# Tuning a minibinder against the leucine-responsive regulatory protein

The target was the leucine-responsive regulatory protein from Pseudomonadota.

Target sequence: MTDYKLDNIDWKILDILHSDASTSNLELSEKVFLSPSPCSRRVKNLENLGYISRRVTLIDPRKAGLPVTVFVQVTMHHQVKKDLDHFAQRVLEWPQVMECYLMTGDFDYLIRVVTPDLFAYQEFLDQLTQVSGVDHVKSSFSLKPICYKTELPLGHLL

Starting binder: GREVNRFRLSPDGRDEVDRALRALLQAIERAEGDPEVAEQYRMILEYVAFLGENSERYDVIATIETDEDGNVSVWFDTRPLD

A model of the two together, with the target as the first chain:
């Protein structure tokens, strides 16, 4: 499986790009000690292999009028595949759901929801509680974001 | 040290709603040095008042927990009606 393994240069490229995607190909190539053409080929290969999944710009949610963050624990009546699949599909339709995880433990889903105010949250909660199989929902409001990172801790690979 | 109050929000539960509002007002006062936290508590206070006035739509249980340092945690368990 040697063709699937990234080398140290590949991991360094990923480390640079996920910290500052505005890094030019010229600057990136200088940082990893390659000429621009081999560097560009490595970046393309990382994209083709799916290590670089997408590029985005992050917006400050408070400046965008989205100061309310709620962490929501969803408990389903039963762990029936049809209901779990339906819930997952419904979640993908809600733009206010930033993250959704199927969890181990005494509840089934953890979701992070952002809204402009608590009345908007209540309208979302109305929709959430009507999804087939939902037994109950626990809403916990974020008082203050301490940390939100998109960079992975790649130190063990570098 | 930790105090936990857990109660159903209902039109008949005026004393419980008032107690929740007073706890949140104290949390706002304690958070006076951190405007971001104080504003979030204020929004939660308004939400509790809203739920108290509109509880016929939902079966909601509020939990308010005050730790030894006076920090207040609030969360809501919501169950759909029929």
């Amino acid at each position: 499986m040697t063709d699937y393994k990234l080398d140290n240069i590949d991991w360094k490229i990923l480390d640079i790009l996920h910290s500052d995607a505005s890094t030019s190909n010229l600057e990136l190539s200088e940082k990893v000690f390659l000429s621009p053409s081999p560097c560009s080929r490595r970046v393309k290969n990382l994209e083709n292999l799916g290590y670089i999944s997408r590029r985005v710009t992050l917006i400050d949610p408070r400046k965008a009028g989205l100061p309310v963050t709620v962490f929501v624990q969803v408990t389903m009546h039963h762990q029936v595949k049809k209901d779990l699949d339906h819930f997952a599909q419904r979640v993908l339709e809600w733009p206010q759901v930033m993250e959704c995880y199927l969890m181990t433990g005494d509840f089934d889903y953890l979701i992070r929801v952002v809204t402009p105010d608590l009345f908007a949250y209540q309208e979302f909660l109305d929709q959430l509680t009507q999804v087939s199989g939902v037994d109950h929902v626990k809403s916990s409001f974020s008082l203050k974001p301490i940390c939100y990172k998109t960079e992975l801790p790649l130190g063990h690979l570098l | 040290g930790r105090e936990v109050n857990r109660f159903r929000l209902s039109p008949d539960g005026r004393d419980e709603v008032d107690r929740a509002l007073r706890a949140l007002l104290q949390a706002i006062e304690r958070a006076e040095g951190d405007p971001e936290v104080a504003e979030q508590y204020r929004m939660i206070l308004e939400y509790v008042a809203f739920l108290g006035e509109n509880s016929e739509r939902y079966d909601v249980i509020a939990t308010i927990e005050t730790d030894e340092d006076g920090n207040v945690s609030v969360w809501f368990d919501t169950r759909p009606l029929d």

Every structure and binding outcome here came from computation, not from experimental measurement.

## Candidate 1: E36L, Y58I and R79M

Introducing E36L, Y58I and R79M was predicted to lower binding. In the binder's second helix, Leu36 traded a salt bridge with target Arg62 for packing against Lys144. On the binder's strands, Ile58 lost tyrosine's hydrogen bond to target Asp126, and Met79 lost the salt bridge to Asp135. Any of these polar losses could have mattered.

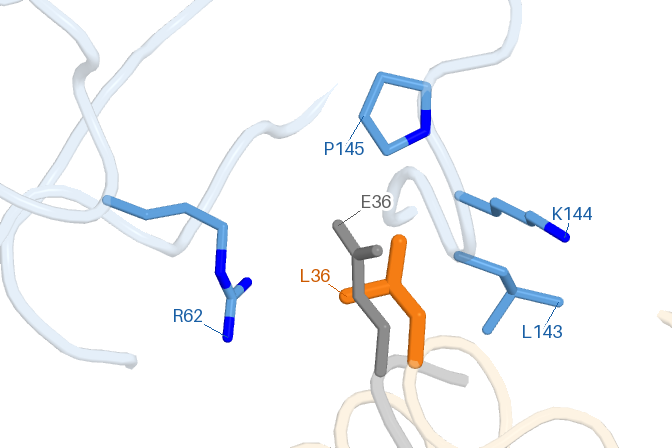
E36L near target Arg62 and Lys144, with the old side chain gray, the new one orange and target residues blue. Only one of the repeated predictions is pictured each time, with dashes for its possible hydrogen bonds; the text counts only contacts that most of the models share.

## Candidate 2: Y47R

The Y47R variant fell far below the baseline in predicted binding. Tyr47, in the binder's second helix, had packed against target Leu118, Gln122 and Phe141 while hydrogen-bonding to Gln122. Arginine kept that bond and Phe141, and reached Tyr121, but no longer packed on Leu118 or Gln122. A flexible, charged chain probably suited this largely hydrophobic patch poorly.

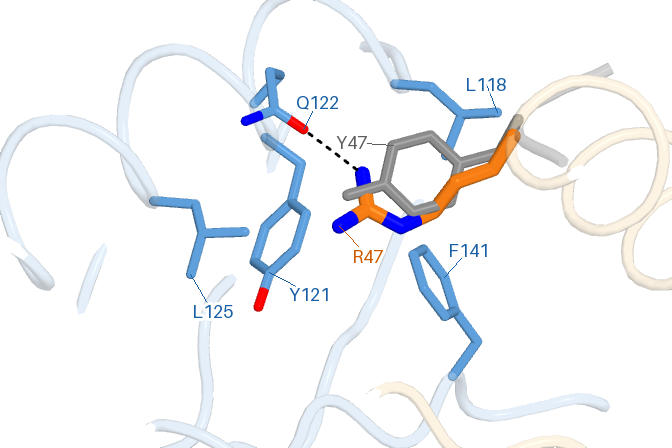
Y47R among target Leu118, Tyr121, Gln122 and Phe141.

## Candidate 3: I44V and Y47D

With I44V and Y47D, the baseline was expected to remain much the better binder. Binder Ile44 and Tyr47 had both rested on target Phe141. The variant could not be placed reliably, so its contacts were unknown, but shrinking both residues and adding a charge plausibly undermined the hydrophobic packing.

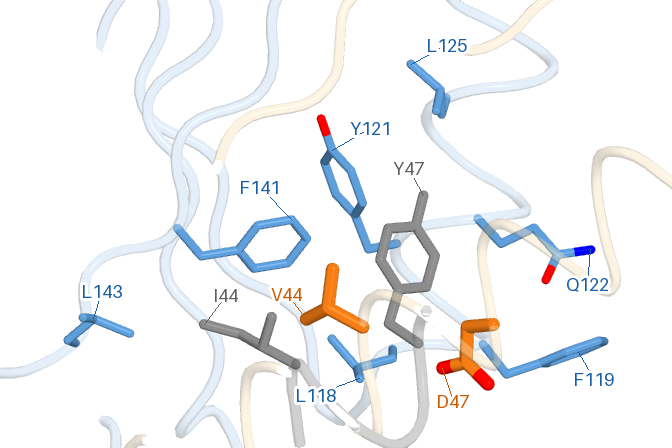
Y47D and I44V near target Leu118, Gln122 and Phe141.

## Candidate 4: Y41V, R57V and D77Y

Making Y41V, R57V and D77Y weakened modelled binding. Binder Val41 only grazed target Leu143, where tyrosine had packed, and the loop residue Val57 could not keep arginine's salt bridge to target Asp126. Binder Tyr77, like the aspartate before it, hardly met the target, offering little compensation.

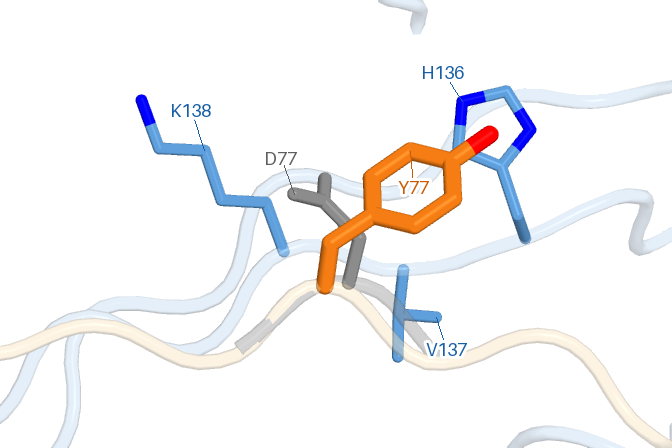
D77Y beside target His136, Val137 and Lys138.

## Candidate 5: Q40M

The Q40M variant outperformed the baseline in predicted binding. Gln40, in the binder's second helix, had hydrogen-bonded to the backbone of target Pro67 and packed on Leu143. Methionine gave up the bond but touched both Leu118 and Leu143, suggesting that a nonpolar chain was worth more between these leucines. Q40M was carried forward.

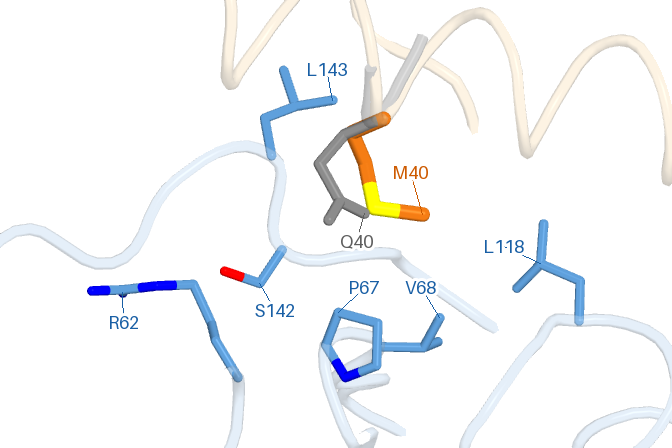
Q40M with target Pro67, Leu118 and Leu143.

## Candidate 6: F50I and R79Q

After F50I and R79Q, the baseline remained the stronger binder in the predictions. Binder Ile50 still touched target Phe119, while Gln79 replaced the salt bridge to target Asp135 with a hydrogen bond and left His136. Binder Met40 and Thr78 also lost their packing on target Leu118 and Leu125, respectively, so the cost may have been spread out.

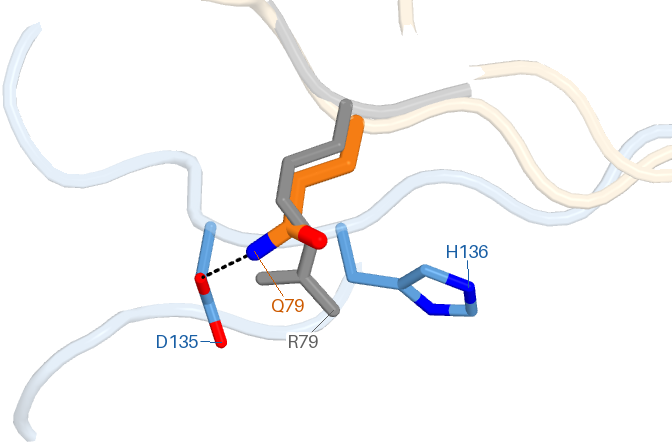
R79Q beside target Asp135 and His136.

## Candidate 7: D34H, Y47L and D77R

Introducing D34H, Y47L and D77R sharply lowered predicted binding. The swaps removed the binder's acidic partner for target Lys144, took away the Tyr47 ring and put a positive charge near target Lys138. No dependable arrangement of the complex emerged, leaving the blame unassigned.

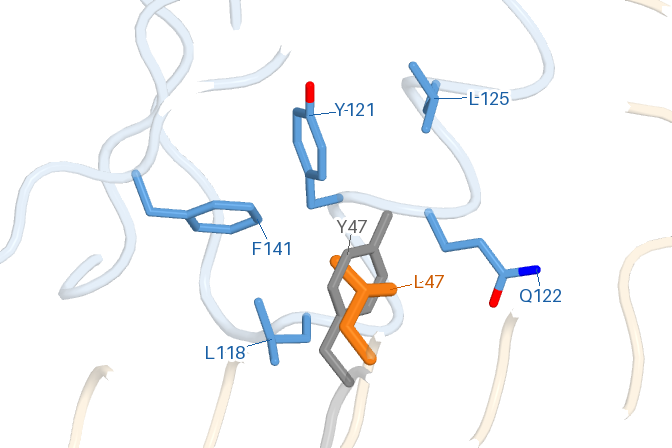
Y47L near target Leu118, Gln122 and Phe141.

## Candidate 8: E36F

The E36F variant underperformed the baseline in computed binding. Binder Glu36 had only brushed the target in this baseline, whereas phenylalanine packed against Arg62, Lys144 and Pro145. However, binder Met40 lost target Leu118. That loss, or removing an acid from between basic residues, may have outweighed the added packing.

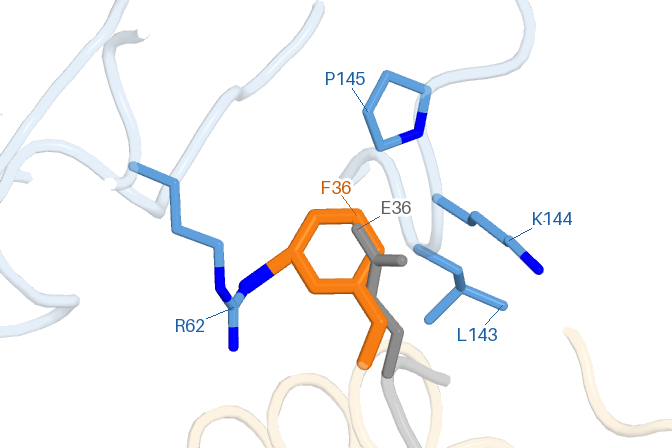
E36F among target Arg62, Lys144 and Pro145.

## Candidate 9: F76M

With F76M, the baseline was roughly matched in predicted binding. On the binder's third strand, methionine kept both the backbone hydrogen bond to target Ser139 and the packing on Phe141. An aromatic ring seemed unnecessary here, but the swap was not adopted on this occasion.

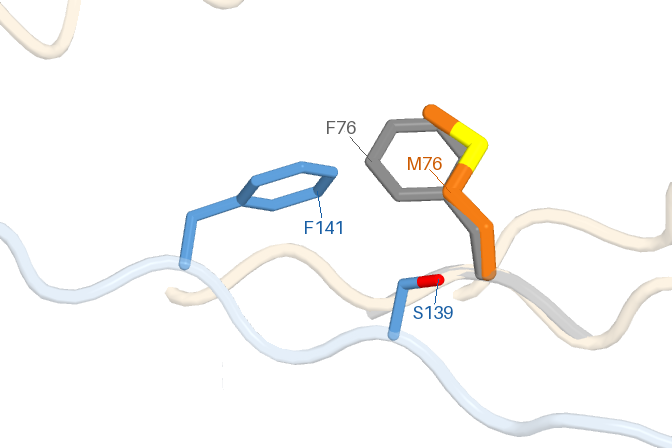
F76M against target Ser139 and Phe141.

## Candidate 10: T78Y and R79S

Making T78Y and R79S reduced expected binding. Binder Tyr78 kept its backbone bond to target Val137 and extended its packing from Leu125 to Val137 and Ser139. Binder Ser79, though, lost the salt bridge to target Asp135, and Met40 slipped off target Leu118. These losses could have masked any benefit from the ring.

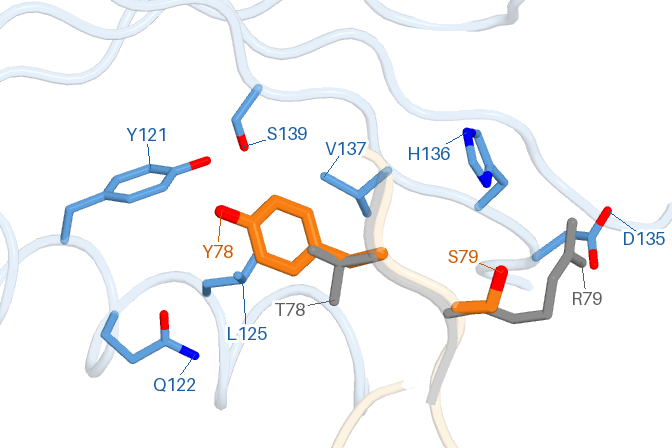
T78Y and R79S near target Leu125, Asp135 and Val137.

## Candidate 11: Y47M and L51I

The Y47M and L51I variant trailed the baseline by a wide margin in modelled binding. Binder Met47 still reached target Leu118 and Phe141 but neither packed on nor hydrogen-bonded to Gln122. Binder Ile51 lost leucine's faint touch on that same glutamine. Hydrophobicity alone was apparently insufficient here, though the swaps were not tested separately.

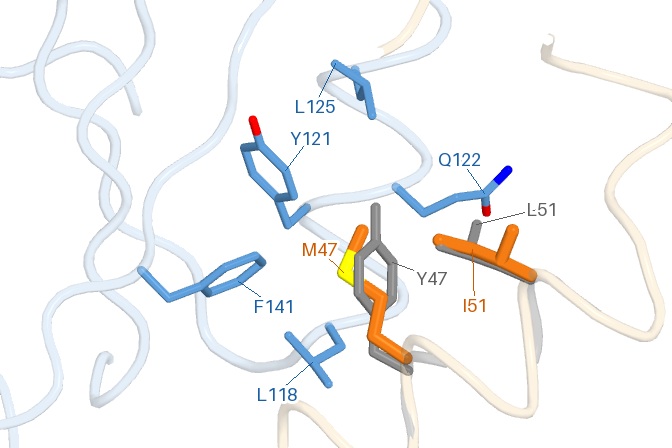
Y47M and L51I near target Leu118, Gln122 and Phe141.

## Candidate 12: F50S and R79Q

Given F50S and R79Q, the baseline stayed far ahead in predicted binding. Binder Ser50 still contacted target Phe119, while Gln79 scarcely reached Asp135. Candidate 6 differed only in having isoleucine at position 50 and suffered less, suggesting that Phe119 favored a substantial hydrophobic neighbor over a small polar one.

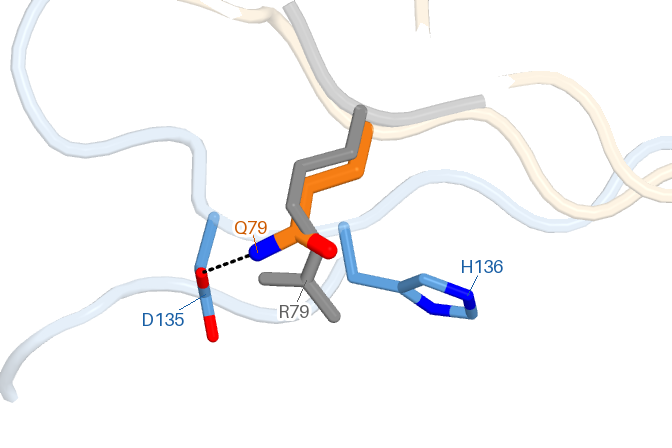
R79Q near target Asp135 and His136.

## Candidate 13: M43R and T78F

Introducing M43R and T78F raised predicted binding. Binder Arg43 only skimmed target Val68 and Asp117, where methionine had packed. Binder Phe78 retained threonine's contact with target Leu125 and backbone bond to Val137, while Met40 gained target Val68 and Tyr58 hydrogen-bonded to Thr129. The ring may have covered Leu125 better, but neither swap was isolated. Both entered the baseline.

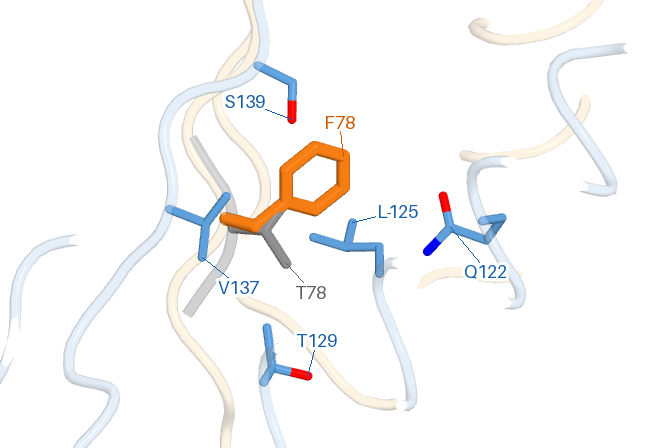
T78F near target Leu125, Thr129 and Val137.

## Candidate 14: Y47W and Y58K

The Y47W and Y58K variant fell well short of the baseline in computed binding. Binder Trp47 kept target Leu118, Phe141 and the hydrogen bond to Gln122, and added Phe119. Binder Lys58 lost tyrosine's hydrogen bonds to target Asp126 and Thr129. That was the more visible damage, although tryptophan's bulk could also have hurt.

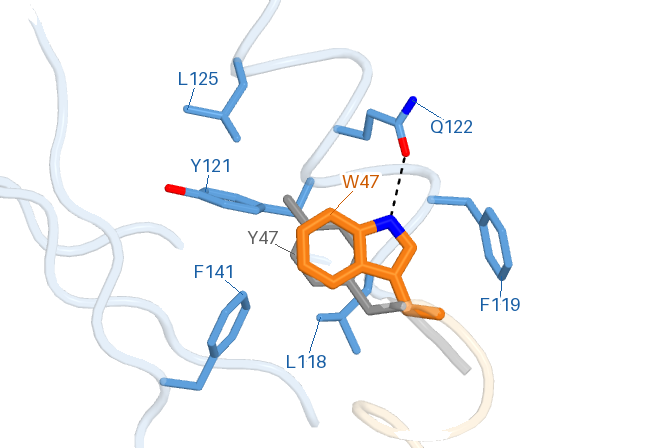
Y47W among target Leu118, Phe119, Gln122 and Phe141.

## Candidate 15: F50W, F76M and D77V

With F50W, F76M and D77V, the baseline was overtaken in predicted binding. Binder Trp50 offered a larger ring to target Phe119 and Gln122, and Met76 preserved the contacts with Ser139 and Phe141. Binder Val77, a good strand former, packed on target His136 as well as Lys138. Since F76M alone had been neutral earlier, the other swaps were likelier sources of the gain. All three were kept.

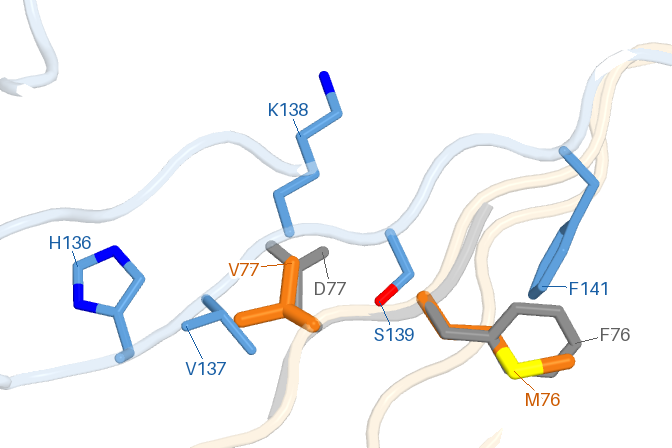
F76M and D77V along target His136, Lys138, Ser139 and Phe141.

## Candidate 16: I44F, Y58Q and R79H

Making I44F, Y58Q and R79H cut modelled binding severely. Binder Phe44 added target Leu118 to its Phe141 contact, but binder Met40 lost both and Tyr47 lost Phe141, hinting at crowding. Meanwhile, Gln58 let go of target Asp126 and Thr129, and His79 stayed on target His136 without the salt bridge to Asp135.

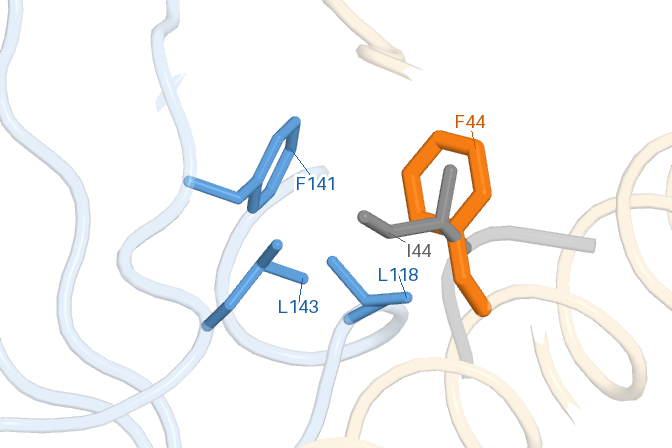
I44F beside target Leu118, Phe141 and Leu143.

## Candidate 17: L45V

The L45V variant paralleled the baseline in predicted binding. Although position 45 lay in the binder's interface helix, neither side chain made lasting contact with the target, which probably explained the indifference. Leu45 stayed.

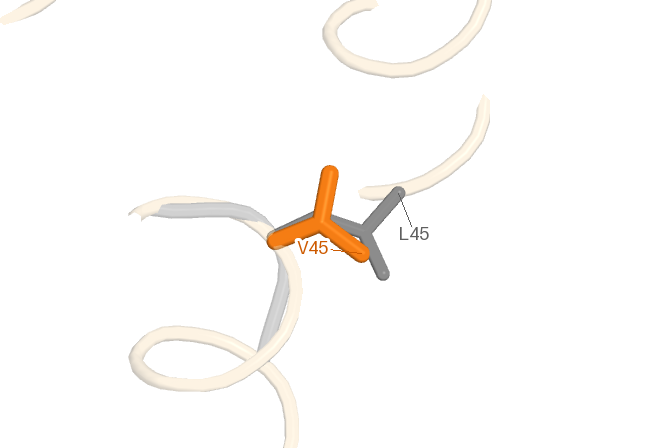
L45V, with no target residue close enough to draw.

## Candidate 18: Y58H, M76W and V77M

After Y58H, M76W and V77M, the baseline was predicted to be much the stronger binder. The binder shifted: Trp76 now made its backbone bond with target Val137, and Val74 took over Ser139. Binder Met77 kept only target His136, His58 lost its target contacts, and Arg57 lost its salt bridge to Asp126. The bulky tryptophan may have pushed the strand out of register.

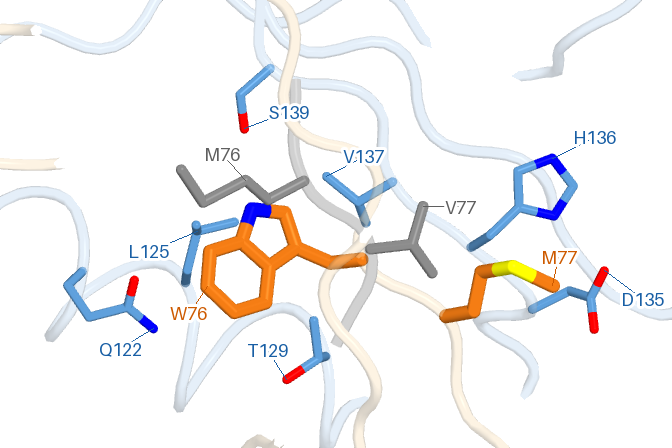
M76W and V77M near target Leu125, His136, Val137 and Ser139, with the old binder laid onto the new pose.

## Candidate 19: R57K

Introducing R57K left predicted binding essentially intact. Lysine in this binder loop kept the salt bridge to target Asp126, suggesting that the charge mattered more than arginine's particular shape. The baseline retained Arg57.

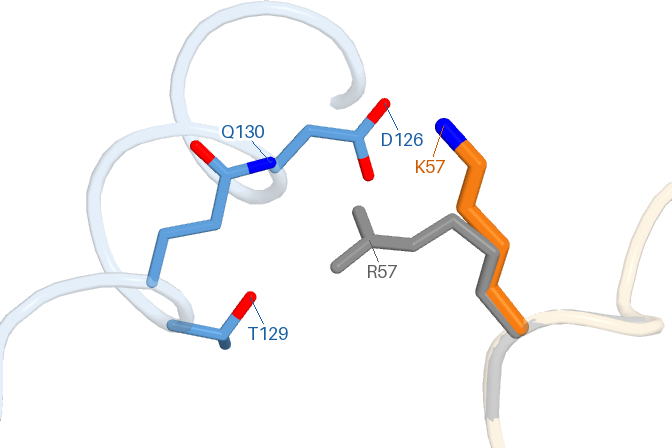
R57K near target Asp126, Thr129 and Gln130.

## The resulting design

Candidate 15 was the best overall, carrying Q40M, M43R, F50W, F76M, D77V and T78F. Its predicted binding was far better than the starting binder's, and its interface was modelled with confidence.

Final binder: GREVNRFRLSPDGRDEVDRALRALLQAIERAEGDPEVAEMYRRILEYVAWLGENSERYDVIATIETDEDGNVSVWMVFRPLD

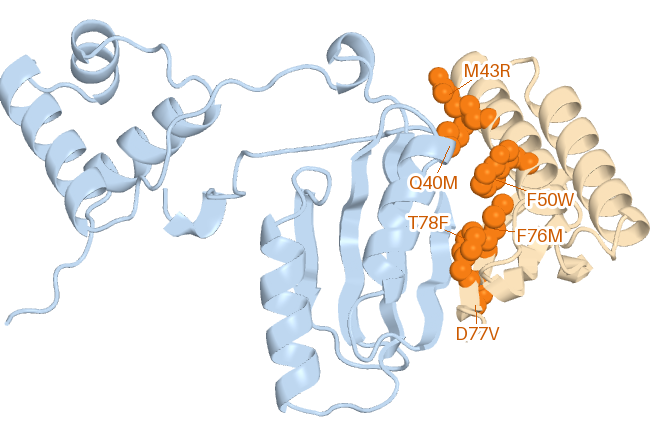
The whole final complex, with the target pale blue, the binder pale orange and side chains that differ from the start as orange spheres.

## What this target wanted

The predictions favored a helix laying hydrophobic side chains across target Val68, Leu118, Phe119, Phe141 and Leu143: methionine at binder position 40, isoleucine at 44 and a large aromatic at 50. Tyr47 combined packing with a hydrogen bond to target Gln122, and every candidate replacing it fared far worse, though only arginine was tested alone.

They also favored a binder strand paired with target Val137 and Ser139, with methionine or phenylalanine at 76 and, in the best combination, valine at 77 and phenylalanine at 78.

Around that core, the predictions preferred complementary polar groups: acids at binder 34 and 36 near target Lys144, arginine or lysine at 57 for Asp126, tyrosine at 58 for Asp126 and Thr129, and arginine at 79 for Asp135. Most of this evidence came from combined swaps.

The changes to avoid, as modelled, were a charge at 47, a small polar residue at 50, trading those polar partners for nonpolar ones, and possibly extra bulk at 44 or 76.